# Editing a helical minibinder against FliT

The binder covers a long, helical surface of the flagellar protein FliT, where aromatic and aliphatic side chains lie among glutamines and lysines.

Target sequence: MNLVLLMEHSQKYAAQKMEQLLSTMEDAIHESNWYEVKSADKQLLAFYNELQNMPCFSSMKAEQNNLKARYVDLIDLVSQKQAAIKVQMQRHQEDKEGLIAYKKVQQGQSL

Starting binder: NEDEDEEEDEALLDMAWLIIFFKMARKAKAEADEDADEEEVKEAEEEAIELIEEALELIVLRLALRGRLRRLLRAFEREFEAQ

Here is the predicted structure of the unmutated complex.
């Protein structure tokens, strides 16, 4: 295998592995599986640190730009989940306050 | 670093809002214990705790992913400047 083919094989492998991990993170966010998101992120960091020391790394600007863009998208997905949880928490608080107020009126009337 | 400070400030605001929610839930529980069905109060408290726990995990996760993105940006800058 000549040097060009070896570097192309390594670059393709690295791009595929990063895509697997990114897709795992995306799917896990949609499923609210926060442990799996953290696990895939750590695996991606470990792999990226290894990739930085490989000869093909300097040839992978397009893949590195894609990785950056995908993390921006992942952060946006998490922000959407945060917003949804805040809405649930607000509704929960409003429902509980209404229930307590209703019960106080009922108990005062039962004197 | 100014970017890190802004992200930490955002996380602090998220945590402050969460503390306020927790304090309001505890106050409502204390009032309900005097006046309400204990089973309904317990179920509402358990739901509030679950929401708080998930909110905390999302705050931490978002910080971790932003930290990861910063590392990726530094790696891009180092490679670009070395050329």
């Amino acid at each position: 295998m000549n040097l060009v083919l070896l570097m192309e094989h390594s670059q393709k492998y690295a791009a595929q592995k990063m895509e697997q991990l990114l897709s795992t993170m995306e799917d896990a966010i949609h499923e609210s599986n926060w442990y799996e998101v953290k696990s895939a992120d750590k695996q991606l960091l470990a792999f990226y640190n290894e990739l930085q020391n490989m000869p093909c790394f300097s040839s992978m600007k397009a893949e590195q730009n894609n990785l950056k863009a995908r993390y921006v998208d992942l952060i946006d997905l998490v922000s959407q989940k945060q917003a949804a949880i805040k809405v649930q928490m607000q509704r929960h608080q409003e429902d509980k306050e209404g229930l307590i107020a209703y019960k106080k009126v009922q108990q005062g009337q039962s004197l | 670093n100014e970017d890190e400070d802004e992200e930490e400030d955002e996380a602090l605001l998220d945590m402050a809002w969460l503390i306020i929610f927790f304090k309001m839930a505890r106050k409502a529980k204390a009032e309900a214990d005097e006046d309400a069905d204990e089973e309904e109060v317990k179920e509402a408290e358990e739901e509030a705790i679950e929401l708080i726990e998930e909110a905390l995990e999302l705050i931490v996760l978002r910080l971790a992913l932003r930290g990861r993105l910063r590392r990726l940006l530094r790696a891009f800058e180092r490679e670009f400047e070395a050329q």

All structures and binding changes here are computed predictions, not measurements. Each variant is built on the reference, the best design so far. Edited residues belong to the binder, and the partners they touch belong to FliT.

## Glu47Ala + Glu54Ser + Glu57Gly

In the binder's second helix, Glu47 grazes His92, Glu54 hydrogen-bonds to Trp34 and touches Ile85, and Glu57 rests against Trp34. Introduced together, these edits are predicted to be neutral, so the starting design remains the reference. The smaller replacements only brush FliT, suggesting that these glutamates are dispensable here.

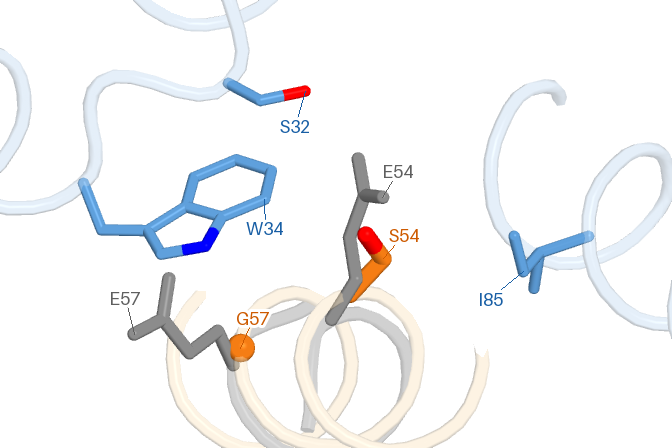
Glu54Ser and Glu57Gly near FliT's Ser32, Trp34 and Ile85, with old side chains gray, new ones orange and target residues blue. The close-ups each come from a single predicted structure, whose polar contacts are dashed; only those that persist from model to model count as bonds in the text.

## Glu31Phe + Glu40Gln + Leu51Met

Glu31 has no steady partner, Glu40 forms a salt bridge with Lys103, and Leu51 lies against Gln88, Met89 and His92. This variant does essentially nothing to predicted binding and is set aside. Phe31 reaches Ile100 and Lys103, and Met51 adds Ile85, but Gln40 loses the bridge. Gains and losses may cancel.

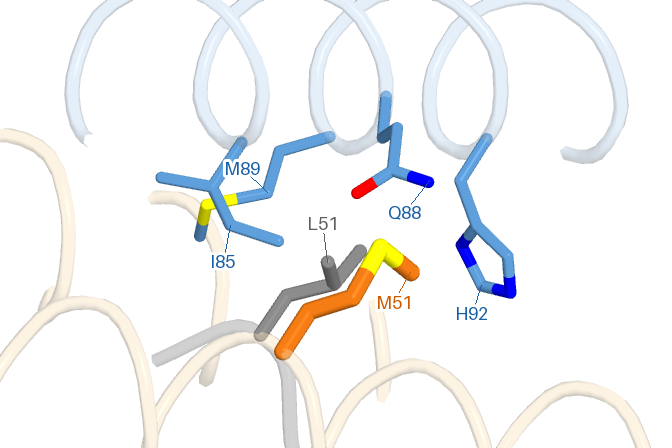
Leu51Met beside FliT's Ile85, Gln88, Met89 and His92.

## Ala25Leu + Leu51Met + Leu61Ala

Ala25 makes a backbone hydrogen bond with Lys96, Leu51 sits by Met89, and Leu61 touches Trp34, Val37 and Val78. With these edits present, the binder's hold is expected to tighten, and all three enter the reference.

Leu25 only grazes Lys96 and Ala61 keeps just Trp34, while Met51 again adds Ile85. The binder's Ala55 gains Ile85, its Leu58 gains Val78, and its Glu54 bonds to Ser32. Flexible methionine and a smaller residue 61 may let the helix settle better, though Met51 brought no net gain with its earlier companions.

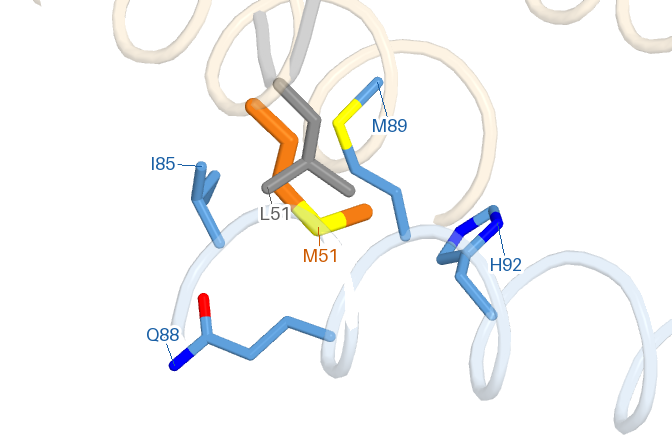
Leu51Met among FliT's Ile85, Gln88, Met89 and His92.

## Asp35Gln + Glu54Phe + Phe80Lys

Loop residue Asp35 has no steady partner, Glu54 hydrogen-bonds to Ser32 and Trp34, and Phe80 lies against Lys61 and Gln64. In this mutant, predicted binding is greatly diminished. Gln35 skims FliT, Phe54 touches Ser32 and Ile85 without hydrogen bonding, and Lys80 disengages. Since serine was tolerated at 54, added bulk there or the loss of Phe80 seems a likelier cause than the missing bonds alone.

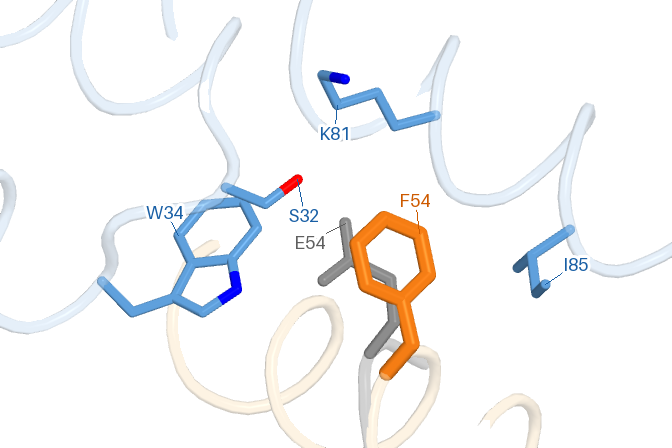
Glu54Phe near FliT's Ser32, Trp34, Lys81 and Ile85.

## Trp17Asp + Leu18Asp + Leu58Met

On the first helix, Trp17 and Leu18 cover Met89, while second-helix Leu58 nestles among Trp34, Val78, Lys81, Gln82 and Ile85. If tested, this variant is expected to fall behind the reference. Asp17 pairs with Lys86 and Asp18 with Gln82, while the binder's Asp14 loses both partners and Met58 loses Val78. The aspartates probably sacrifice hydrophobic cover merely to take over existing polar contacts.

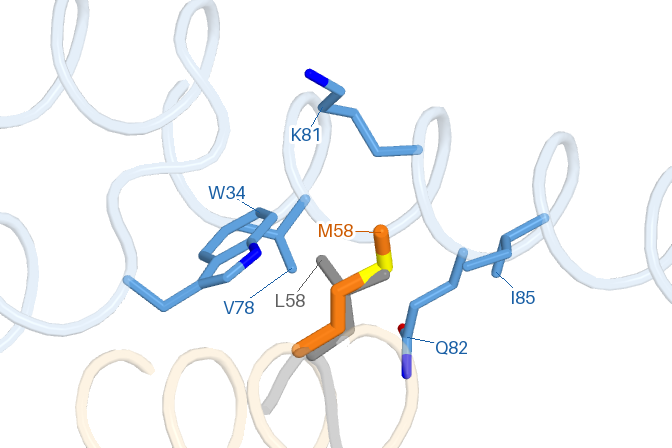
Leu58Met among FliT's Trp34, Val78, Lys81, Gln82 and Ile85.

## Leu65Tyr + Arg71Val + Ala75Asp

Leu65 contacts Tyr71, Leu74 and Ile75, Arg71 brushes Leu45, and Ala75 brushes Tyr48 and Gln52. In this binder, the edits are a large predicted setback. No reliable bound arrangement emerges, so contacts cannot explain it. Tyrosine's bulk or aspartate's charge may suit these largely nonpolar surroundings poorly.

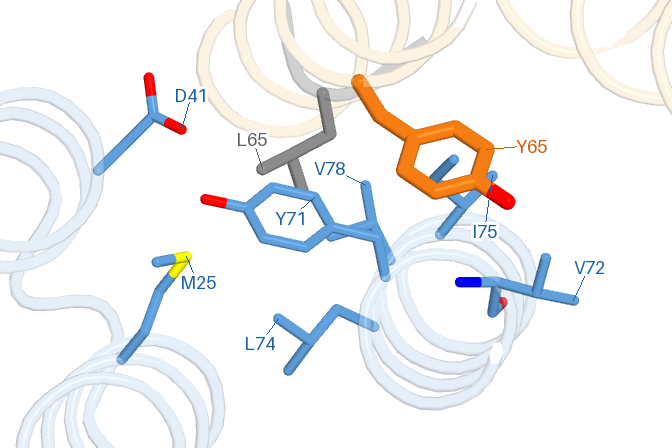
Leu65Tyr, with the variant overlaid on the reference's pose, near FliT's Tyr71, Leu74, Ile75 and Val78.

## Phe21Ala + Glu79Pro + Phe80Leu

Phe21 covers Met89, Glu79 touches Phe57, and Phe80 meets Lys61 and Gln64. Relative to the reference, this variant sharply reduces predicted binding. Ala21 hardly reaches FliT, and Pro79 and Leu80 have no steady partners. Removing two rings plausibly costs packing, and proline may disturb the helix end.

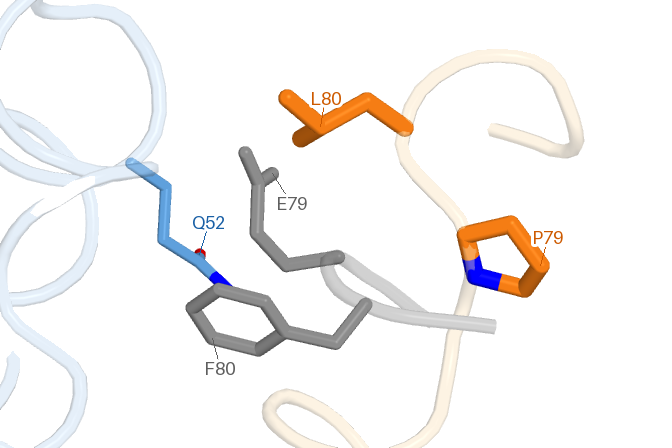
Phe80Leu and Glu79Pro near FliT's Gln52, with the old binder overlaid on the new pose.

## Asp35Glu + Met51Arg + Leu65Phe

Asp35 is free, Met51 spans Ile85, Gln88, Met89 and His92, and Leu65 occupies the patch around Leu74. With these edits, the modelled hold loosens greatly. Glu35 skims FliT, Arg51 keeps only Met89, and Phe65 adds Ile29, Val37 and Val78. More contacts need not mean a better fit: the ring may displace the helix, while arginine brings charge to a site that appears to prefer nonpolar packing.

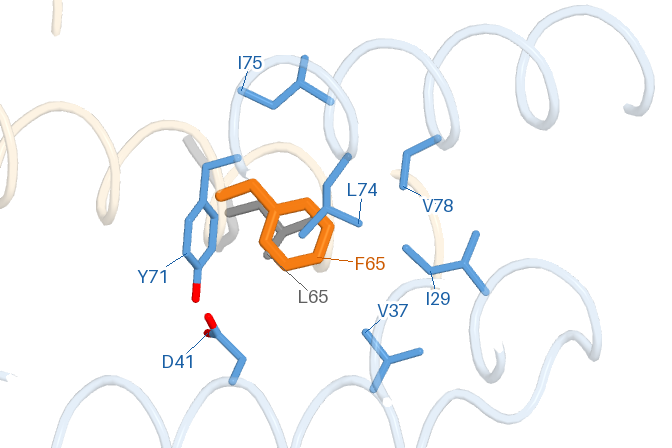
Leu65Phe among FliT's Ile29, Val37, Tyr71, Leu74, Ile75 and Val78.

## Glu57Asn + Leu69Arg + Leu72Met

Glu57 touches Trp34, Leu69 meets Lys68, Tyr71 and Ile75, and Leu72 meets Tyr48, Leu67 and Tyr71. The mutant's predicted binding is severely diminished. Its placement is too uncertain to read contacts, but arginine on a hydrophobic patch beside FliT's positive Lys68 is a plausible cause.

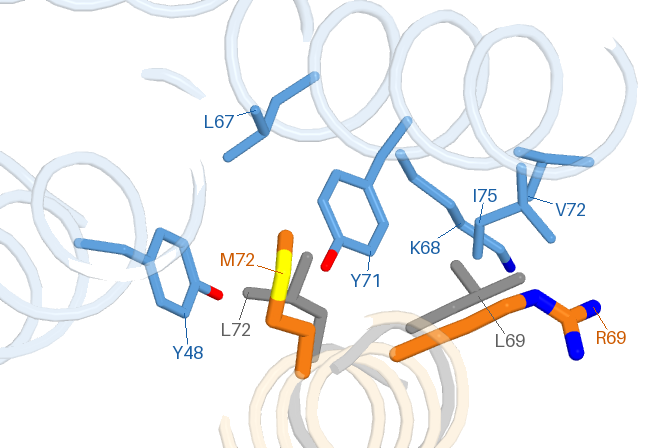
Leu69Arg and Leu72Met near FliT's Tyr48, Leu67, Lys68, Tyr71 and Ile75.

## Met24Val + Asp35Met + Phe80Glu

Met24 touches Gln93, Asp35 is unengaged, and Phe80 rests on Lys61 and Gln64. Put to the test, this variant is predicted to trail the reference. Val24 keeps Gln93, Met35 reaches Lys103, and Glu80 forms a salt bridge with Lys61. That charge pair may not repay the lost aromatic packing.

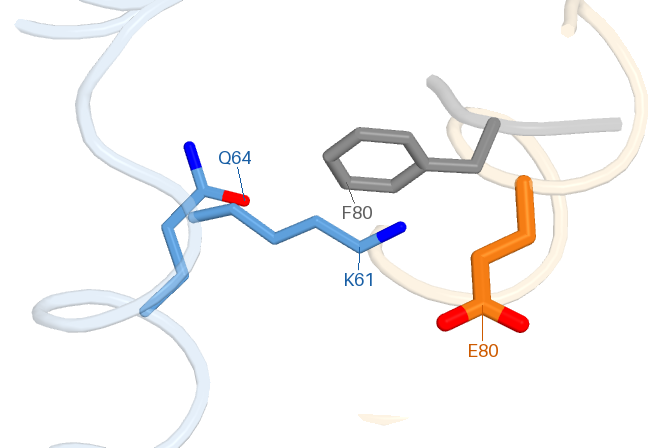
Phe80Glu beside FliT's Lys61 and Gln64.

## Phe21Tyr + Ala44Ser + Arg62Leu

Phe21 touches Met89, Ala44 has a backbone hydrogen bond with His92, and Arg62 lies on Val78 while bonding to Ser79 and Gln82. Together, the edits are a major setback for predicted binding. Tyr21 adds Gln93 and Ser44 adds a bond to His92, but Leu62 offers only packing, against Ile75 and Val78. Losing arginine's hydrogen bonds is one likely cause.

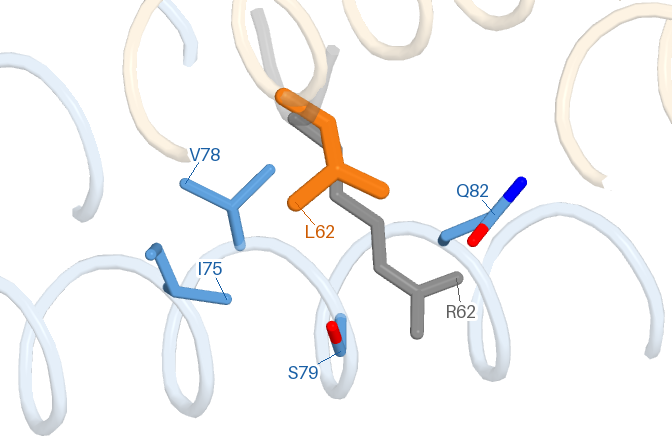
Arg62Leu near FliT's Ile75, Val78, Ser79 and Gln82.

## Phe21Ile + Met24Trp + Phe80Glu

Phe21 contacts Met89, Met24 contacts Gln93, and Phe80 contacts Lys61 and Gln64. This variant reduces computed binding relative to the reference. Ile21 and Glu80 make only glancing contact, while Trp24 turns to Met89. The new ring apparently cannot replace the two removed.

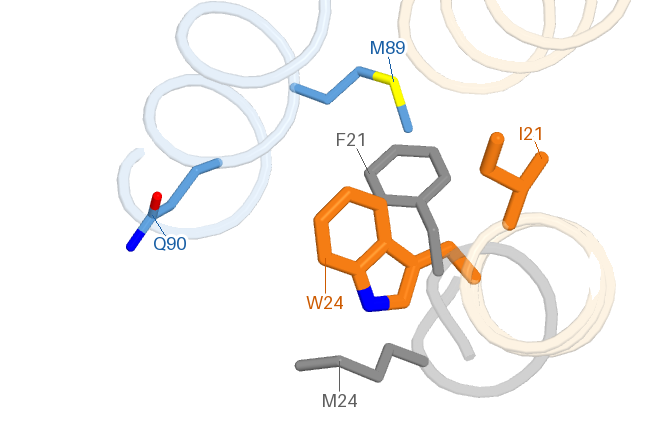
Met24Trp and Phe21Ile near FliT's Met89 and Gln90, with the old binder overlaid on the new pose.

## Asp14Ser + Glu40Arg + Leu73Asn

Asp14 bonds to Gln82 and pairs with Lys86, Glu40 grazes Lys103, and Leu73 lies along Lys68. Once these edits are made, the hold is expected to loosen. Ser14 keeps only Gln82, Arg40 brushes Leu99, and Asn73 trades packing for a hydrogen bond to Lys68. Less negative charge near FliT's lysines, or less packing, could be responsible.

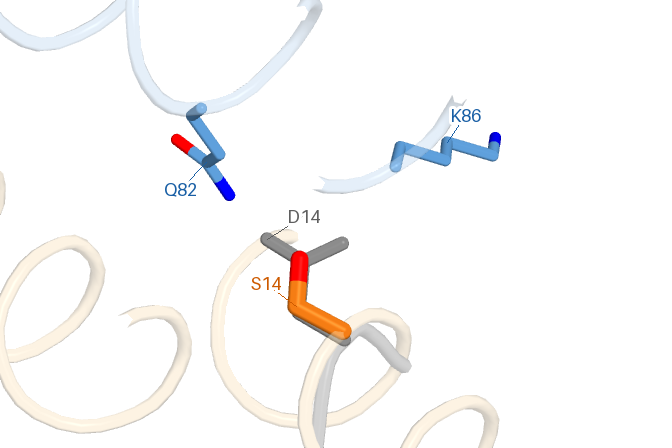
Asp14Ser beside FliT's Gln82 and Lys86.

## Ala44Ser + Phe76Asp + Glu79Phe

Ala44 has its backbone bond with His92, Phe76 touches Lys61 and Gln64, and Glu79 touches Phe57. Predicted binding is preserved in this mutant, and the reference stays. Ser44 adds a bond to His92, Asp76 bonds to Tyr48 and pairs with Lys68, and Phe79 covers Phe57 and Ser58. These contacts may offset the ring lost at 76.

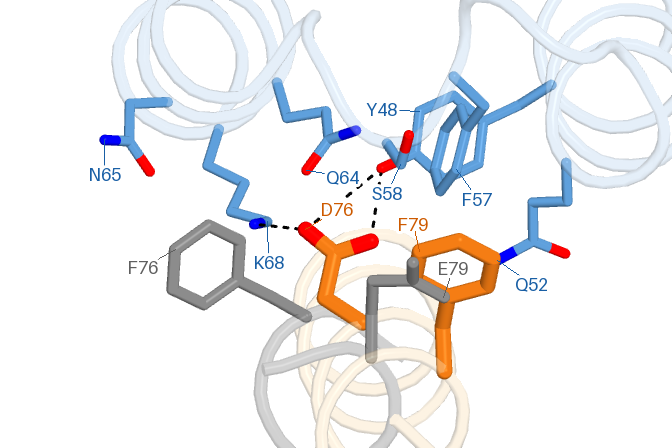
Phe76Asp and Glu79Phe near FliT's Tyr48, Phe57, Ser58 and Lys68.

## Met51Ile + Leu58Phe + Leu72Phe

Met51 and Leu58 flank FliT's Ile85, and Leu72 fits among Tyr48, Leu67 and Tyr71. If tested, this variant is expected to finish far behind the reference. No dependable complex is available to explain why, though branching near the backbone at 51 or the two rigid rings may crowd closely fitted sites.

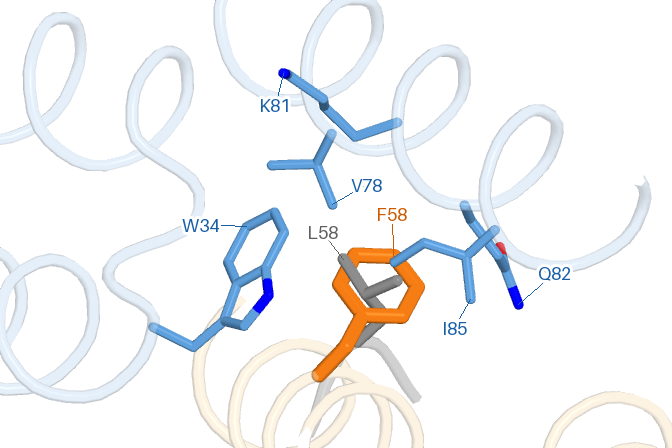
Leu58Phe among FliT's Trp34, Val78, Lys81, Gln82 and Ile85.

## Met24Thr + Leu73Tyr + Ala75Val

Met24 touches Gln93, Leu73 touches Lys68, and Ala75 scarcely reaches Tyr48 and Gln52. Introduced into this binder, the edits are a predicted improvement and are carried forward.

Thr24 and Tyr73 keep the same partners, while Val75 settles against Tyr48, Gln52 and Phe57. The binder's Trp17 gains Gln90, although its Asp14 loses the bridge to Lys86. Valine plausibly fills space that alanine left open, but its contribution is not isolated.

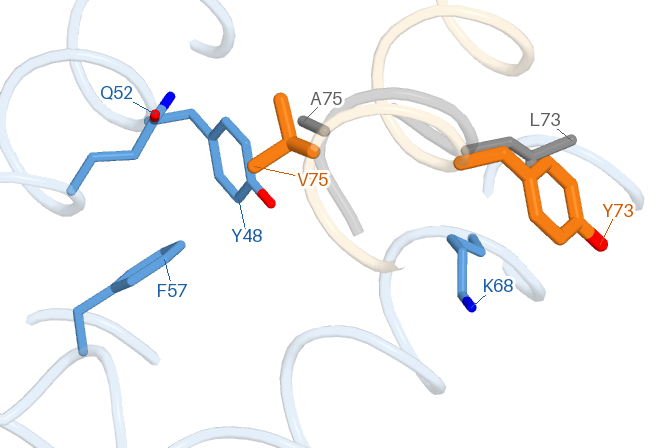
Ala75Val and Leu73Tyr near FliT's Tyr48, Gln52, Phe57 and Lys68.

## What FliT wants from a binder

The best design carries Met24Thr + Ala25Leu + Leu51Met + Leu61Ala + Leu73Tyr + Ala75Val. It is predicted to bind far better than the start, with a confidently modelled interface.

Final binder: NEDEDEEEDEALLDMAWLIIFFKTLRKAKAEADEDADEEEVKEAEEEAIEMIEEALELIVARLALRGRLRRLYRVFEREFEAQ

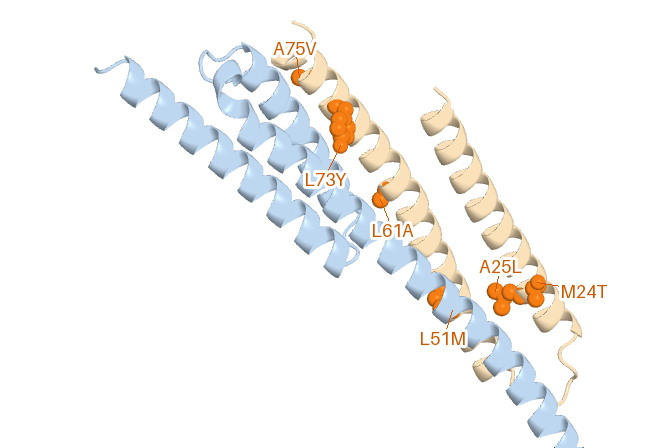
The final complex, with FliT pale blue, the binder pale orange and side chains that differ from the start as orange spheres.

Because edits came in groups, preferences at single positions are inferences. The predictions favor an aliphatic stripe along the binder's second helix: Met51 and Leu58 around FliT's Ile85, then Leu65, Leu69 and Leu72 around FliT's Tyr71. Small nonpolar residues suit binder positions 61 and 75.

They also favor keeping the binder's Trp17, Leu18 and Phe21 over FliT's Met89, its Phe80 against Lys61 and Gln64, and its Arg62 bonded to Ser79 and Gln82. Binder positions 47, 54 and 57 appear to tolerate smaller side chains.

The predictions argue against charges or large rings in the aliphatic stripe, proline near the helix end, and exchanging the hydrophobic side chains at binder positions 17, 18 and 80 for charged ones.